Mutating a minibinder against a DUF6626 family protein

The target, a DUF6626 family protein from Alteromonadales, or possibly one domain of it: MQLQDVYAQLKSMNLCKSKYQFSSEFLGMSKGYYSSVVLTRNDKPSICVLSILEYTLKVLASANNGSKNMIAFGSQNKLLWLAEQVRFLIDENCRSRKRKVYSF

The starting binder, 79 residues long: GDEELTRRVKAIIARIAAASRAGEPKEDVKRYVAEGERLIAQIEDPALADMLLGMLSKTGVKTLRLIRERELREELFNN

The site was a mostly helical stretch of the target from Ala72 to Arg95, including the aromatic Trp81 and Phe88 and the charged Lys78, Glu84, Arg87, Asp91, Glu92 and Arg95. The binder faced it with its second and third helices. Every structure and binding effect described here was predicted by computation, not measured.

The first mutant, E71Q, neutralized the binder's Glu71 in helix 3, which formed a salt bridge with the target's Arg95. Predicted affinity was far lower, and no reliable complex emerged. The charge pair may have mattered in this starting interface, though that need not make an acid essential here.

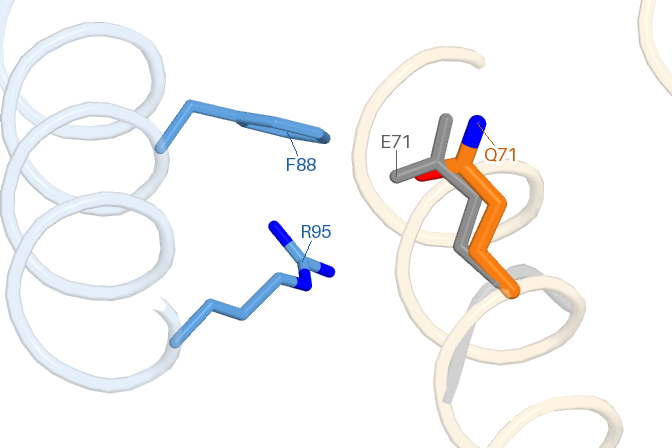
E71Q overlaid on the earlier pose near Phe88 and Arg95, with the old side chain gray, the new one orange and target residues blue. Dashes in these pictures mark polar contacts in a single prediction; the text goes by what most predictions agree on, which may be fewer bonds.

S57D and R65I came together in helix 3, where Ser57 rested on the target's Asn77 and Arg65 made a salt bridge with its Glu84. The modelled interaction got much weaker, with no dependable placement. Losing the bridge or adding an acid beside Asn77 could each have been responsible.

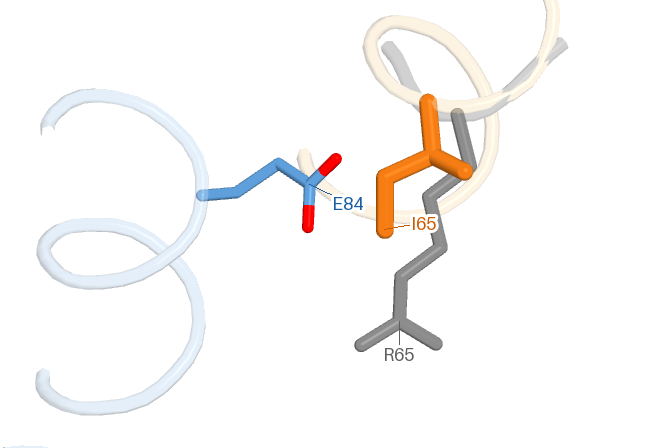
R65I overlaid on the earlier pose, with Glu84.

V61F enlarged a helix 3 valine that sat against the target's Leu80 and Trp81. The result was a large predicted loss and an uncertain pose. A phenyl ring was probably too bulky for the space valine filled.

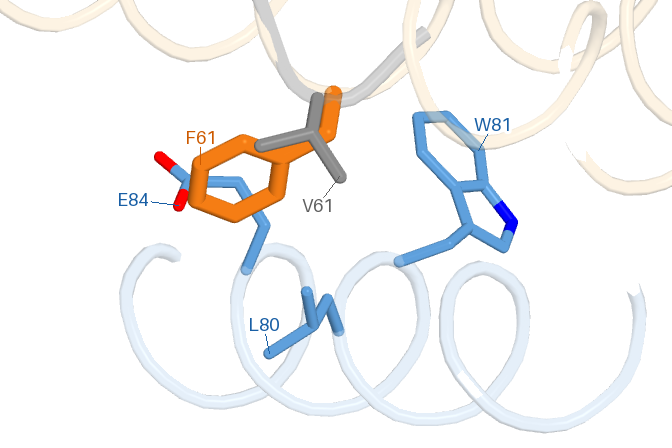
V61F overlaid on the earlier pose, with Leu80, Trp81 and Glu84.

E75K reversed the charge of Glu75, late in helix 3, which lay against the target's Arg95 in a salt bridge. It was predicted to diminish binding sharply, and the binder found no clear position. Attraction to Arg95 had presumably become repulsion.

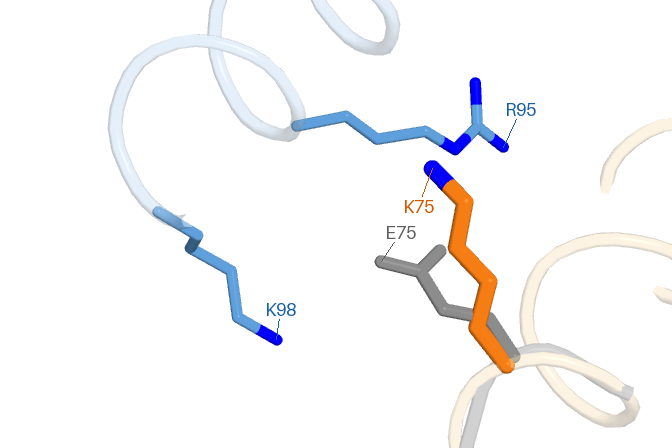
E75K overlaid on the earlier pose, with Arg95 and Lys98.

L53M was paired with R68E, both in helix 3. Leu53 touched the target's Gly74, while Arg68 lay against Arg87, Phe88 and Asp91, bridging to the aspartate despite the like charge of Arg87. Predicted affinity fell steeply, leaving no trustworthy complex. An acid facing Asp91 was a plausible cause, but the methionine was not tested separately.

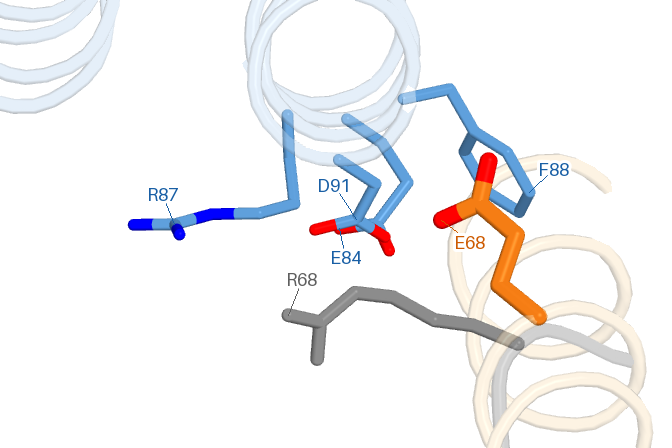
R68E overlaid on the earlier pose, with Glu84, Arg87, Phe88 and Asp91.

G60F put a ring on helix 3 where glycine had only grazed the target's Trp81. The modelled interaction became far weaker and the pose unreliable. Glycine may have been leaving room that the tryptophan needed.

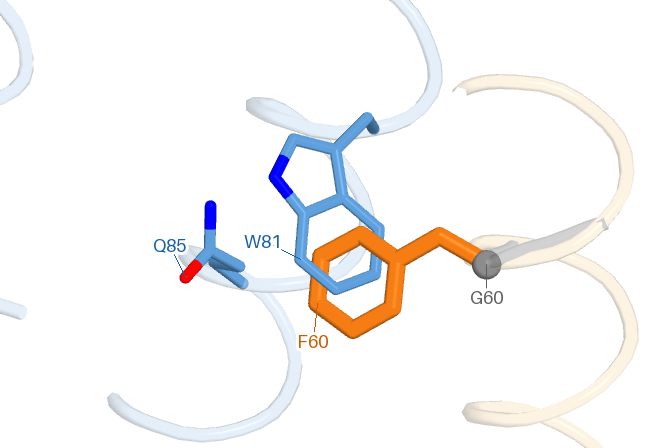
G60F overlaid on the earlier pose, with Trp81 and Gln85.

K30M and R68K replaced Lys30 of helix 2, which leaned on the target's Trp81 and Gln85, and Arg68, the partner of Asp91. A large predicted loss followed, without a settled pose. Lysine kept the charge at 68 but lacked arginine's broad, flat tip, which may have mattered; the share due to Met30 was unknown.

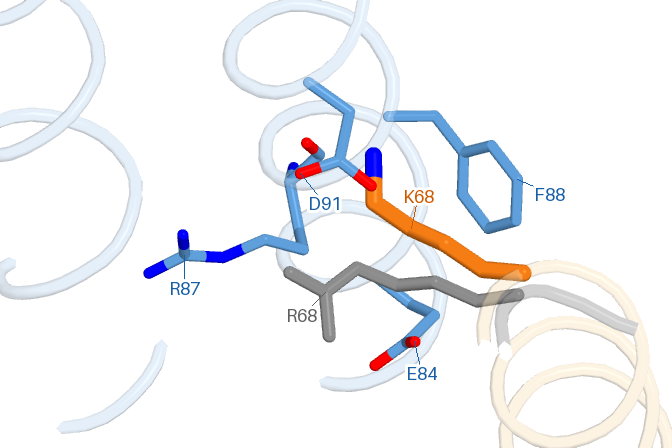
R68K overlaid on the earlier pose, with Glu84, Arg87, Phe88 and Asp91.

K30Y swapped the same lysine, beside the target's Trp81 and Gln85, for an aromatic residue. Predicted affinity was higher, and this mutant became the running best. Tyr30 kept both neighbors, while the binder's Arg68 stopped packing against Asp91 but retained the salt bridge. A rigid ring probably covered the tryptophan better than a flexible, charged chain.

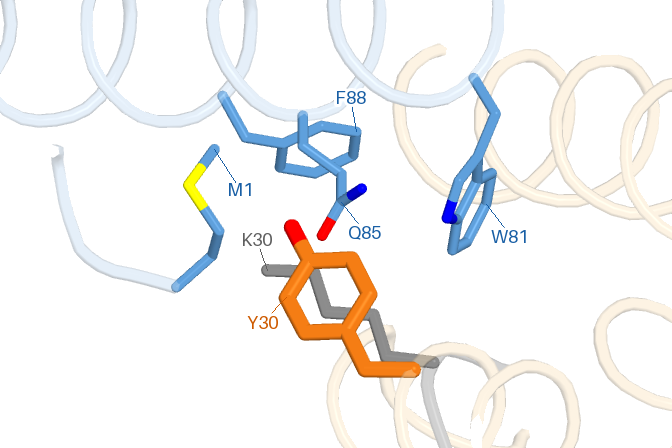
K30Y with the target's Met1, Trp81, Gln85 and Phe88.

With Tyr30 in place, V33K and R68V altered Val33, a helix 2 contact of the target's Trp81, and Arg68, beside Arg87, Phe88 and Asp91. The pair was predicted to diminish binding greatly, and no credible complex formed. Either a charge against the tryptophan or the loss of the bridge to Asp91 could explain it.

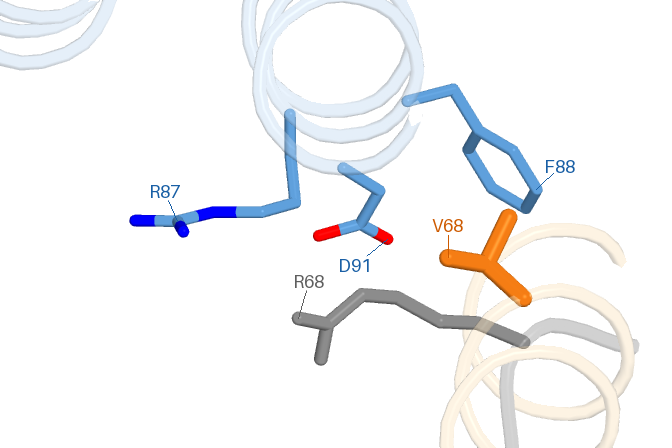
R68V overlaid on the earlier pose, with Arg87, Phe88 and Asp91.

K26A shortened a helix 2 lysine that lay on the target's Phe88. The modelled interaction got much weaker. Ala26 still touched Phe88, and the binder's Arg68 was no longer close to Arg87. Alanine may have covered less of the ring, but the contacts did not explain so large a drop.

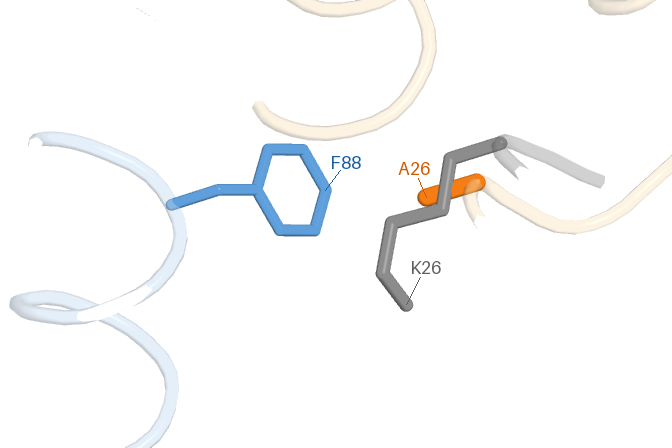
K26A with the target's Phe88.

S57Y and E71I changed the serine against the target's Asn77 and the glutamate bridged to its Arg95. Together they gave a predicted gain and joined Tyr30 in the running best. Tyr57 reached Asn77, Lys78 and Trp81, whereas Ile71 only brushed Phe88 and Arg95. The binder's Glu37 lost its salt bridge to Lys78, and Leu53 left Gly74. Wider packing by tyrosine may have offset these losses, although neither mutation was isolated. The bridge from position 71 was evidently dispensable here, despite the E71Q result.

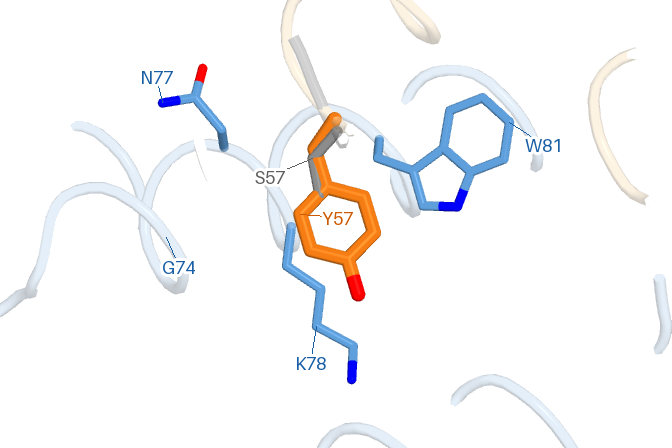
S57Y with the target's Gly74, Asn77, Lys78 and Trp81.

V29T added a hydroxyl in helix 2, where Val29 touched the target's Trp81. Predicted affinity was essentially unchanged, and the running best kept valine. Thr29 made the same contact, suggesting that its similar branched shape was enough.

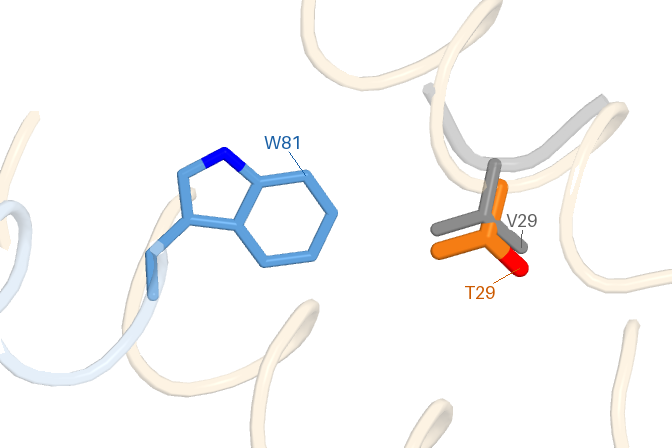
V29T with the target's Trp81.

R68E and E75F replaced the binder's salt-bridge partners for the target's Asp91 and Arg95, respectively. The modelled interaction got weaker. Glu68 stayed on Phe88 and found a bridge to Arg95, but sat against the like-charged Asp91. Phe75 lay along Arg95 and Lys98, and the binder's Val61, Leu64 and Ile71 gained packing on Glu84, Gln85 and Arg95 in turn. These additions apparently did not repay the original charge pairs.

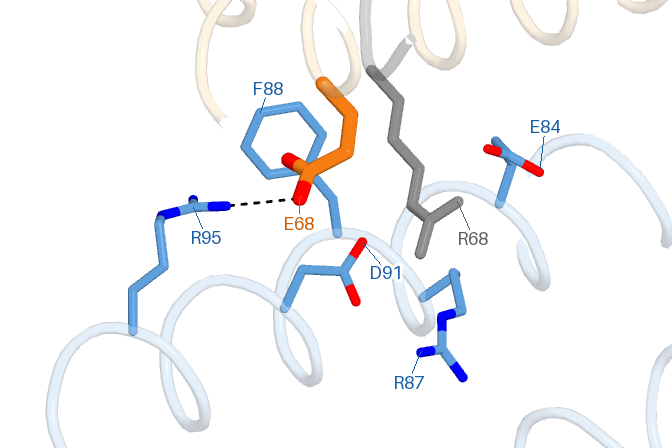
R68E with the target's Glu84, Arg87, Phe88, Asp91 and Arg95.

E75R put arginine in place of the glutamate paired with the target's Arg95. This was a predicted loss. Arg75 still packed there, now positive against positive, while the binder's Arg68 moved away from Arg87 and gained a bridge to Glu84. As with E75K, repulsion was the likely cost.

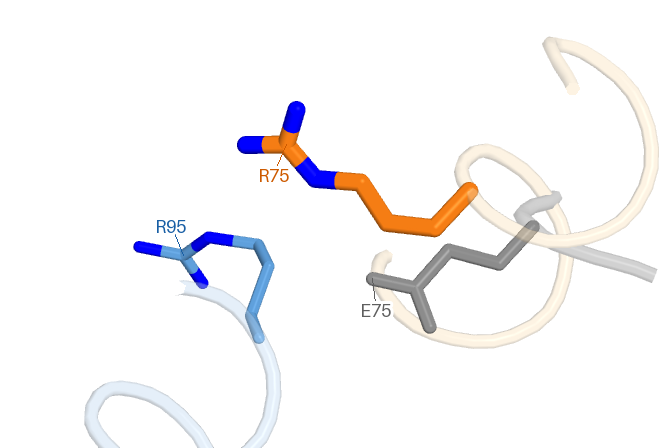
E75R with the target's Arg95.

K58R and G60D changed helix 3 residues that lightly touched the target's Asn77 and Trp81, respectively. Predicted affinity was much lower, with no convincing pose. Crowding or a buried charge at 60 would agree with G60F, though Arg58 could have contributed.

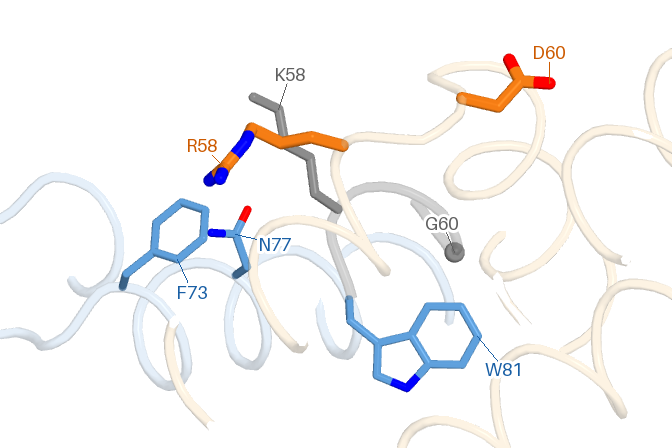
K58R and G60D overlaid on the earlier pose, with Phe73, Asn77 and Trp81.

K26A was next combined with Y57H. In the running best, Lys26 lay on the target's Phe88 and also bridged to Glu92, and Tyr57 spanned Asn77, Lys78 and Trp81. The combination was predicted to diminish binding. Both new residues kept their packing partners, and the binder's Val61 and Leu64 gained contacts with Glu84 and Gln85. However, Glu92 lost its bridge and now had the binder's Glu27 nearby. That charge mismatch or the smaller ring at 57 may have been the cause.

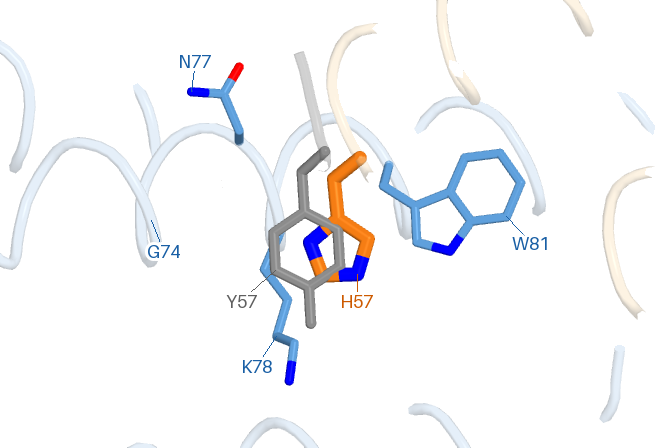
Y57H with the target's Gly74, Asn77, Lys78 and Trp81.

G54L and R68I replaced a helix 3 glycine that skimmed the target's Phe73, Gly74 and Asn77, and the arginine on Arg87, Phe88 and Asp91. The predicted loss was large. The binder shifted, with Leu54 just reaching Asn77 and Ile68 retaining only Phe88. Its Lys26 left Phe88 and Glu92, and Val29 left Trp81. Added bulk at 54 or the missing bridge at 68 could have displaced it.

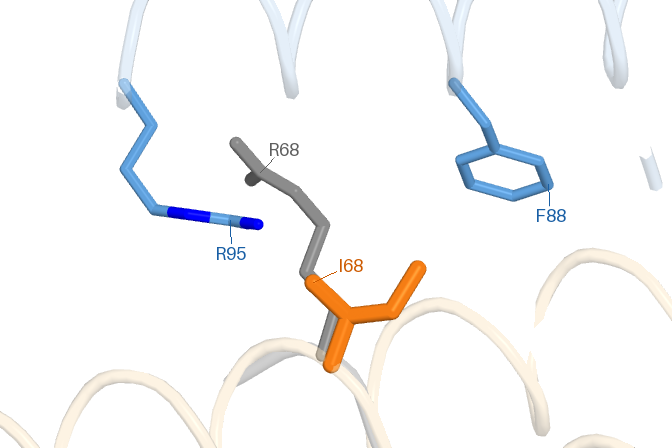
R68I with Phe88 and Arg95, the old binder overlaid on the new pose.

The best design overall carried K30Y, S57Y and E71I, with a confidently modelled interface and far higher predicted affinity than the start: GDEELTRRVKAIIARIAAASRAGEPKEDVYRYVAEGERLIAQIEDPALADMLLGMLYKTGVKTLRLIRERILREELFNN

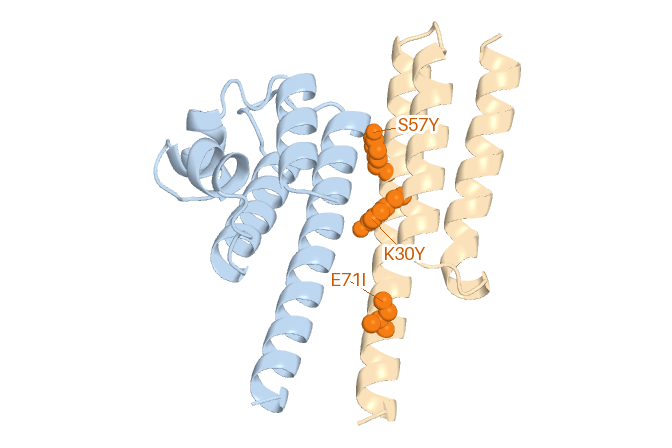
The final complex, with the target pale blue, the binder pale orange and the changed side chains as orange spheres.

The predictions favored surrounding the target's Trp81 with uncharged side chains of suitable size: tyrosine at binder positions 30 and 57, compact residues at 29, 33 and 61, and Leu64 reaching across to Phe88. The evidence was clearest for Tyr30, since Tyr57 arrived with Ile71, and threonine served about as well as valine at 29. At one end, the binder's Asp50 kept a hydrogen bond to the backbone of Gly74.

Toward the other end, the predictions favored long, complementary charges on the binder: Lys26 over Phe88 and paired with Glu92, Arg65 with Glu84, Arg68 with Asp91, and Glu75 with Arg95. Every mutant that replaced Arg65 or Arg68 was a predicted loss, though each carried a second mutation. They argued against a positive charge at 75, alanine at 26, a bulky ring at 61, and replacing Gly60 or, less certainly, Gly54.